User: Which surface of the bacterial ribonuclease VapC does this nanobody cover?

Target: MIFDTDIFIWVQRGNTKAAALIDGTKDRFLSIQTYMELLQCAKDKQQLRLVKRFISDFRFSVLPLTENIGHRALVYVEEYGLSSGMRAGDAIIAATASENGMPLATGNAKHFKAVKELELKVFKP

Starting binder: QLQLVESGGGLVQAGGSMRLSCAASRNIKLYAVGWHRQAPGKQRELVAKIASEFTDYADSVKGRFTISRDNTKNTVYLQMNSLKVEDTAVYYCAAHLLRNDREYWGQGTQVTVSS

Folding the sequences together gives this model.
Amino acid sequence: MIFDTDIFIWVQRGNTKAAALIDGTKDRFLSIQTYMELLQCAKDKQQLRLVKRFISDFRFSVLPLTENIGHRALVYVEEYGLSSGMRAGDAIIAATASENGMPLATGNAKHFKAVKELELKVFKP
Amino acid sequence: QLQLVESGGGLVQAGGSMRLSCAASRNIKLYAVGWHRQAPGKQRELVAKIASEFTDYADSVKGRFTISRDNTKNTVYLQMNSLKVEDTAVYYCAAHLLRNDREYWGQGTQVTVSS
């Protein structure tokens, strides 16, 4: 299962439902887009280190960008950017999930619902 | 605020065993919890850590030490077997959560291994 950025933000806020979702998932992934977004939230070197330690300690795997992910993300922005509010970052996350054949866990289902090939696990905090 | 209290330290002969406890003031299920130690004149070093069901150990303690957690008691344990004189240190419990701009630390417990 691929976790959208907002799931990690809910964990950061101490949300027990987000915590239980991660704890109940055996094979845990995030896109490199999500990883970059989490690292960008860090205000200093210690916060950066804490983000990296969490991802490592809880055995998340980071899925890299590929040519096919880039092409699919572009198609998603063209098809859904205006109608869904999907931004470039969301498109890369969705394309990562679609190209890897994995469900996407997110609390922002309205941005992704139009993507028919994408299996969503909708998170309600 | 998370509070951590270590216990179980003391004096033990080389080859002996000891169990340290780290009692937390609240649920620690999503915290990464580690045991660290600091010998006199040395830098503090990570000994063992637990996050979810995953454990990691320093090479110097692999096969001798076991970290475990009891979520019903909000407690993390360090079982130390085959103790050596070089294991003598103050042992600290530490915990962090993903977002937290803080690591939480206990006060430490002294472990002394005599030959």

Advisor: It covers a mostly helical face, where hydrophobic target residues such as F8, L50, F54 and F58 are bordered by the charged D23, R53, D57 and R59. Every structure and binding effect described here is computed, not measured. Numbering runs sequentially along each chain, with no antibody scheme. Substitutions are always in the binder, and each trial is compared with the reference, the best design so far.

User: In CDR3, H96 lies against target L50 and hydrogen-bonds to target R53, while D101 rests on target Q47. What is your verdict on H96→Y with D101→L: help, hindrance or neither?

Advisor: A large predicted help, and this becomes the reference. Y96 keeps those neighbours, adds target F54, and hydrogen-bonds to target D57 and the R53 backbone. L101 reaches target V51 as well as Q47. Both plausibly cover more hydrophobic surface, but their contributions cannot be separated.

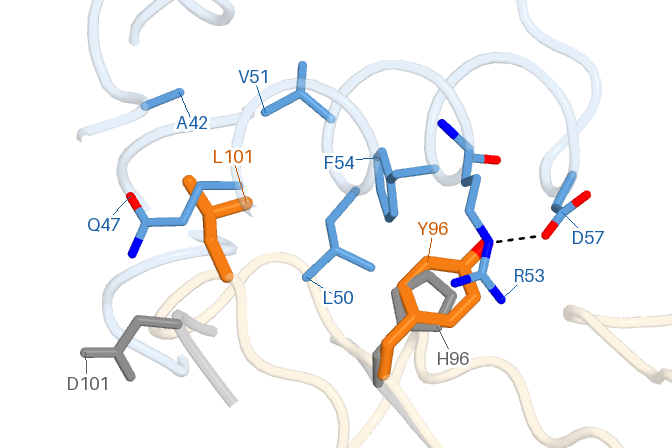
H96→Y and D101→L near target Q47, V51, R53, F54 and D57, with old side chains gray, new ones orange and target residues blue. The close-ups each come from a single predicted structure, whose polar contacts are dashed; some don't hold up in repeat predictions, and the text doesn't count them.

User: L30 in CDR1 nestles among target V11, A19, I22, D23 and F58, and binder F54 in CDR2 lies on target F58 and R59. Would you expect L30→G with F54→Y to destabilise the complex?

Advisor: Yes, the complex is predicted to be less stable. Binder Y54 keeps the same partners, while G30 only grazes the target. Losing leucine's hydrophobic bulk is the likelier cause, though this trial does not isolate it.

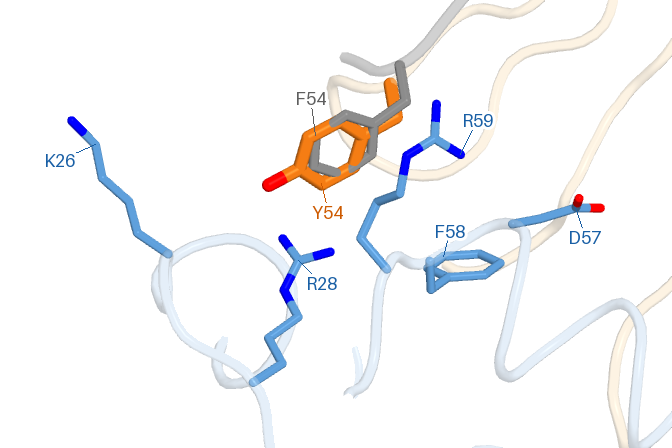
Binder F54→Y beside target F58 and R59.

User: R102 in CDR3 only brushes target L50. Suppose someone swaps in R102→M. Is that an upgrade?

Advisor: No, a predicted downgrade. Methionine makes equally little contact with target L50, so the contacts do not explain the loss.

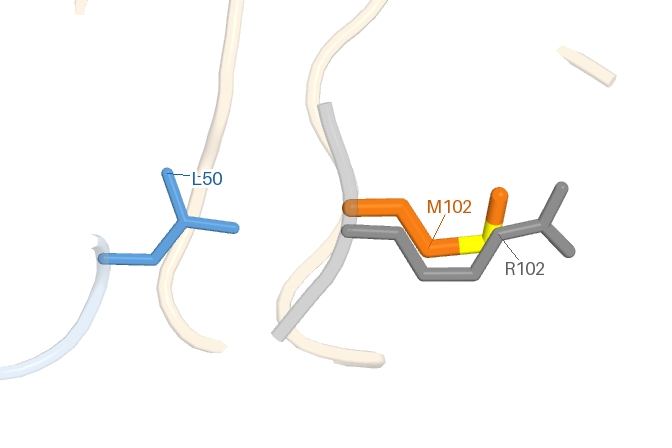
R102→M beside target L50.

User: In CDR3, R99 lies against target Q12 and G14, and L101 against target Q47 and V51. Would R99→I with L101→S strengthen the grip?

Advisor: No, the modelled grip is far weaker. I99 meets target Q12, L38 and V51, while S101 gives up both of leucine's partners and merely skims target L50. Serine may be too small and polar here, but either substitution could be responsible.

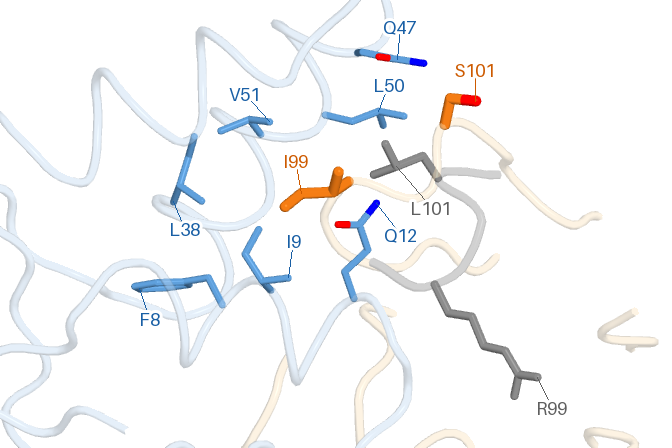
R99→I and L101→S near target Q12, L38, Q47 and V51, with the old binder laid onto the new pose.

User: A32 in CDR1 sits against target F58. Is the A32→I variant a poorer binder than the reference?

Advisor: Yes, it is predicted to be far poorer. I32 touches target R53, F54, D57 and F58, but binder Y96 loses its contact with target F54 and its hydrogen bond to the R53 backbone. The larger side chain probably crowds a tight space.

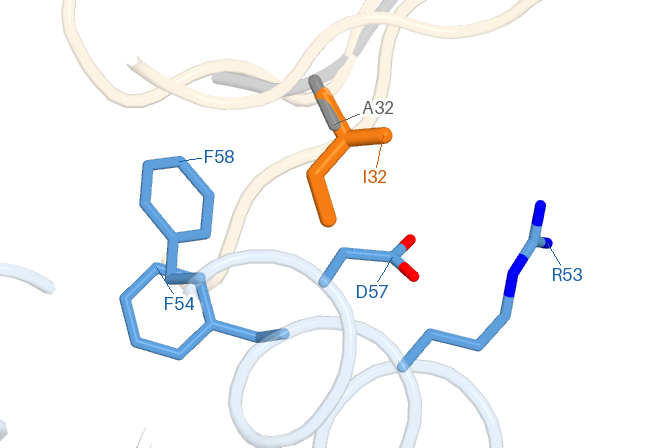
A32→I among target R53, F54, D57 and F58.

User: Take binder R99 again, against target Q12 and G14. Would R99→Y raise or lower binding?

Advisor: Neither; predicted binding is about unchanged, and the reference stays. Y99 lies on target R13 and G14, and binder N100 gains a backbone-to-backbone hydrogen bond with target Q12. This looks like an even exchange of contacts.

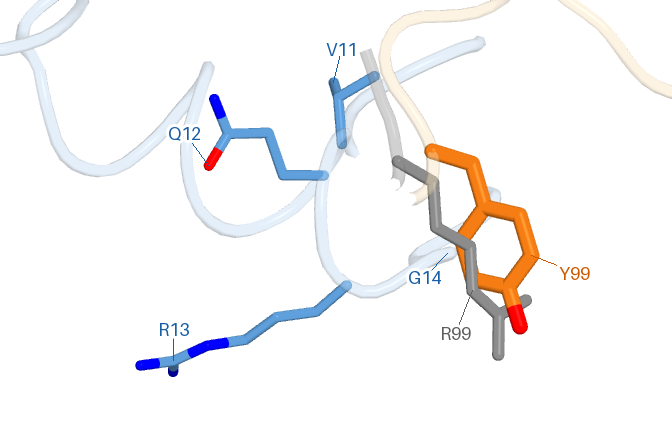
R99→Y near target Q12, R13 and G14.

User: N100 in CDR3 hardly reaches target Q47. Is N100→M a help, a hindrance or neither?

Advisor: Neither, really, in the prediction, so asparagine stays. Methionine also just skims target Q47, probably leaving its hydrophobic side chain little to cover.

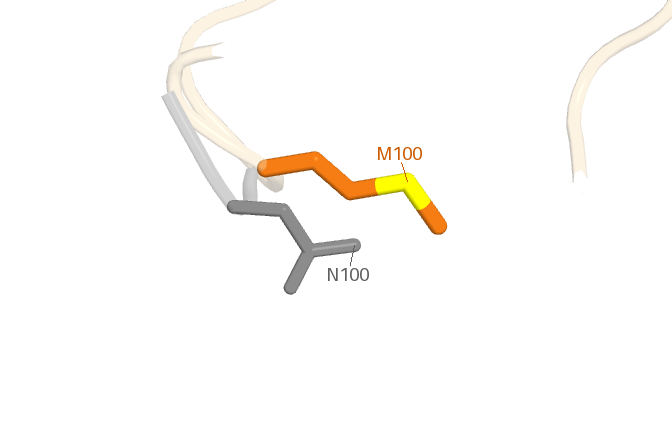
N100→M, with no target residue close enough to be drawn.

User: In the reference, K29 in CDR1 makes only glancing contact with target D23. Would K29→I tighten the binder's hold?

Advisor: Yes, it strengthens predicted binding and joins the reference. I29 settles against target A19 and D23, and binder S52 gains a hydrogen bond to target R28. A compact hydrophobic side chain may sit on this helix more steadily than flexible lysine.

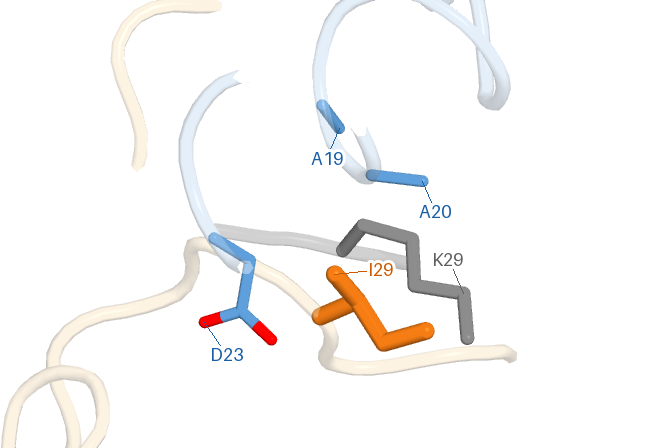
K29→I beside target A19, A20 and D23.

User: Next door, binder L30 now contacts target V11, A19, I22, D23, F54 and F58. Would L30→N destabilise the complex?

Advisor: Yes, computed stability falls. N30 retains only target A19, and binder I29 loses its packing too. Together with the glycine variant, this suggests that the pocket needs a substantial hydrophobic side chain.

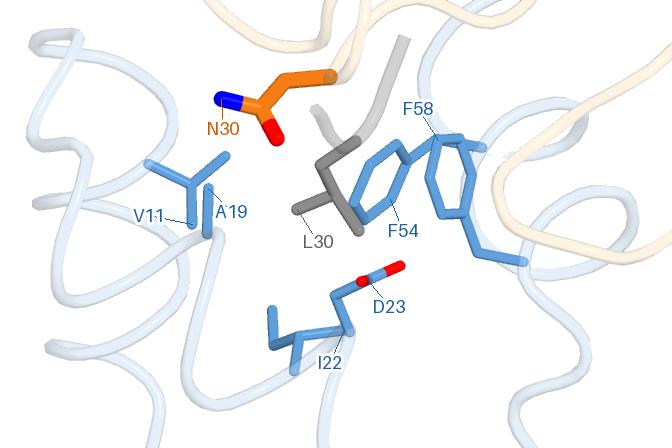
L30→N among target V11, A19, I22, D23, F54 and F58.

User: E103 in CDR3 rests on target L50 and forms a salt bridge with target R53. Would E103→T be an upgrade?

Advisor: No, the prediction is more of a wash, and glutamate stays. Threonine loses the bridge and scarcely meets target L50. Salt bridges appear between binder E53 and target R28, and between binder R69 and target D23, which may compensate.

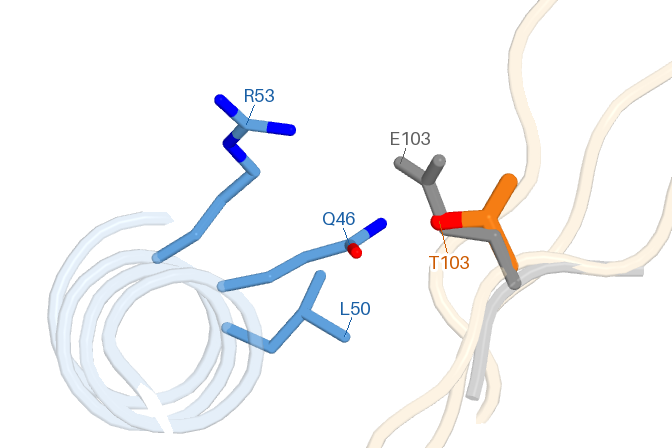
E103→T near target Q46, L50 and R53.

User: Back at binder A32, against target F58, does A32→F make a poorer binder than the reference?

Advisor: Yes, a far poorer one in the model. F32 lies on target R53 and D57 instead of F58. As with isoleucine, the likely trouble is too much bulk where alanine fits.

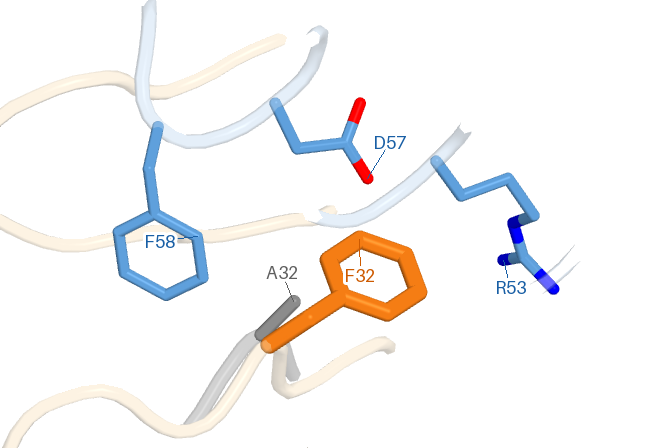
A32→F near target R53, D57 and F58.

User: Binder L30 fills its pocket around target I22 and F58, and K49 in CDR2 forms a salt bridge with target D57. Would L30→I with K49→N raise or lower binding?

Advisor: Lower it, the prediction says. I30 keeps only target A19, binder I29 again loses its packing, and N49 offers target D57 a hydrogen bond in place of the bridge. Isoleucine branches nearer the backbone than leucine and may fit less well, but the lost charge could also matter.

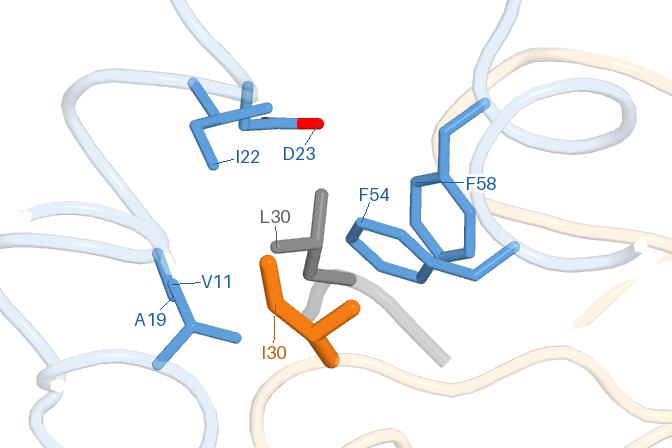
L30→I among target V11, A19, I22, D23, F54 and F58.

User: L97 in CDR3 has no lasting contact with the target. What is your verdict on L97→S?

Advisor: A large help to predicted binding, and it enters the reference. S97 itself only grazes target F54, so direct contact does not explain the gain. Binder Y96 adds a hydrogen bond to the target F54 backbone and binder E53 pairs with target R28, although binder R99 leaves target Q12. Serine may let the loop seat better.

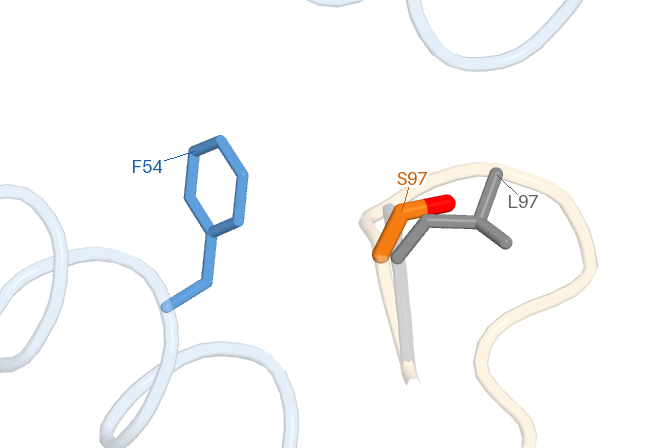
L97→S near target F54.

User: E53 in CDR2 now forms that salt bridge with target R28, and binder N100 brushes target Q12 and Q47. Would you expect E53→D with N100→E to destabilise the complex?

Advisor: No, modelled stability stays about the same, and neither is kept. D53 pairs with target K26 instead, while E100 remains marginal. One basic partner seems able to replace another.

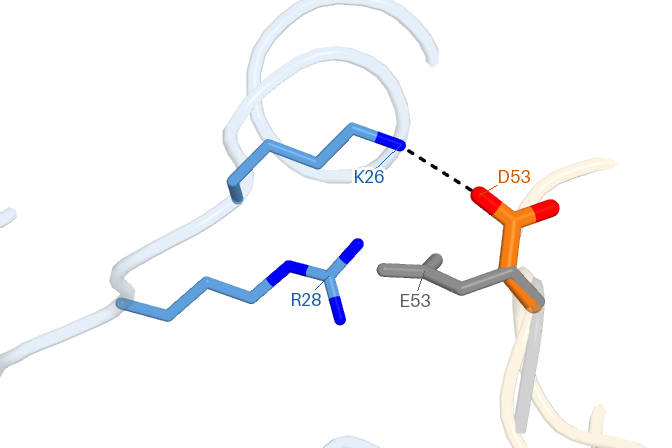
E53→D near target K26 and R28.

User: Binder R102 still only skims target L50. Suppose R102→P goes in. Is that an upgrade?

Advisor: No, a large predicted downgrade. Proline just brushes target Q46. Binder L101 loses target Q47, binder Y96 loses its bond to the target F54 backbone, and binder E53 loses its salt bridge. Proline's rigid backbone may distort CDR3, and since methionine also fares worse, arginine may contribute something the contacts miss.

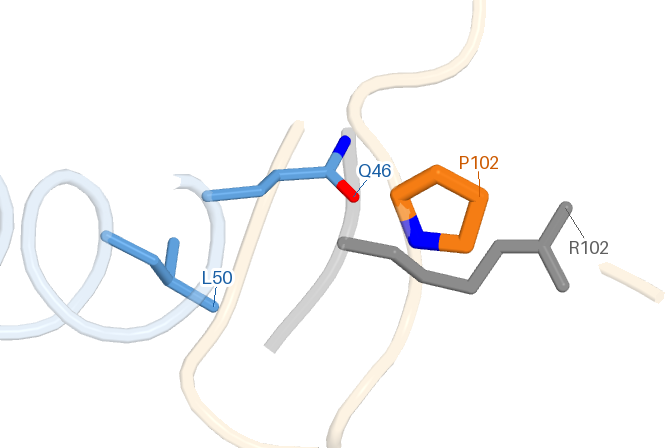
R102→P near target Q46 and L50.

User: D56 in CDR2 forms a salt bridge with target R59, as binder E103 does with target R53. Would D56→E with E103→L strengthen the grip?

Advisor: No, predicted binding stays roughly level, and the reference stands. E56 keeps its bridge but approaches the like-charged target D57, while L103 loses its bridge and hardly meets target L50. As with threonine, the bridge from position 103 appears dispensable.

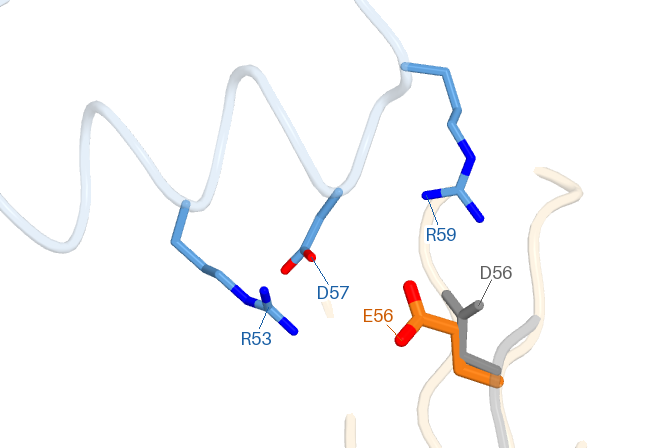
D56→E near target R53, D57 and R59.

User: Binder I29 rests on target A19 and D23. Is the I29→L variant a poorer binder?

Advisor: No, it is predicted to be equivalent, so isoleucine stays. Leucine keeps both contacts and adds target A20, suggesting that this spot accepts either hydrophobic shape.

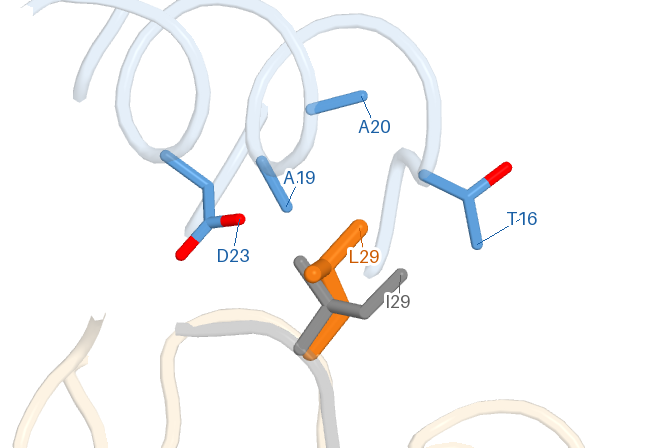
I29→L beside target A19, A20 and D23.

User: Which design ranks best overall?

Advisor: The one carrying K29→I, H96→Y, L97→S and D101→L. It is predicted to bind far better than the start, with a confidently modelled interface.

Final binder: QLQLVESGGGLVQAGGSMRLSCAASRNIILYAVGWHRQAPGKQRELVAKIASEFTDYADSVKGRFTISRDNTKNTVYLQMNSLKVEDTAVYYCAAYSLRNLREYWGQGTQVTVSS

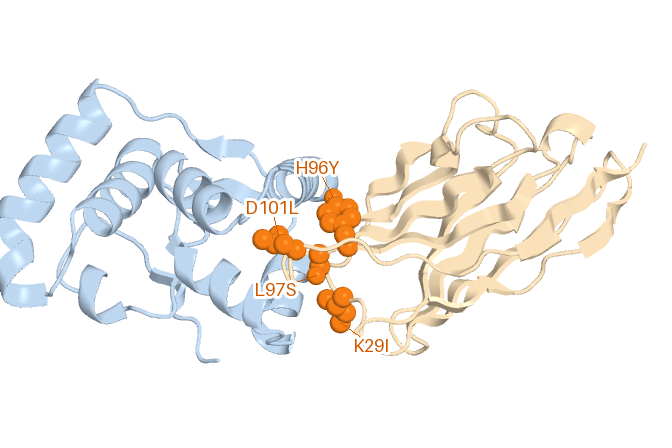
The final complex, with the target pale blue, the binder pale orange and side chains that differ from the start as orange spheres.

User: What does this target want from a binder?

Advisor: The predictions favor closely fitted hydrophobic cover of its helices. In CDR1, that means isoleucine or leucine at 29 over target A19, leucine at 30 reaching target V11, I22, F54 and F58, and a small alanine at 32.

In CDR3, they favor tyrosine at 96, combining ring packing with hydrogen bonds to target D57 and the helix backbone, together with leucine at 101 on target Q47 and V51. Binder L98, never varied, covers target F8, V11 and F54. Serine at 97 and arginine at 102 are preferred despite minimal contact.

In CDR2, binder A51, S52 and F54 lie against target F58, while binder K49, E53 and D56 meet opposite charges on target D57, R28 and R59. Binder positions 53, 56, 99, 100 and 103 tolerate some substitutions without predicted gain.

The predictions argue against bulk at 32, asparagine at 30, and methionine or especially proline at 102. Glycine or isoleucine at 30, asparagine at 49, isoleucine at 99 and serine at 101 are also suspect, though each appears only alongside another substitution.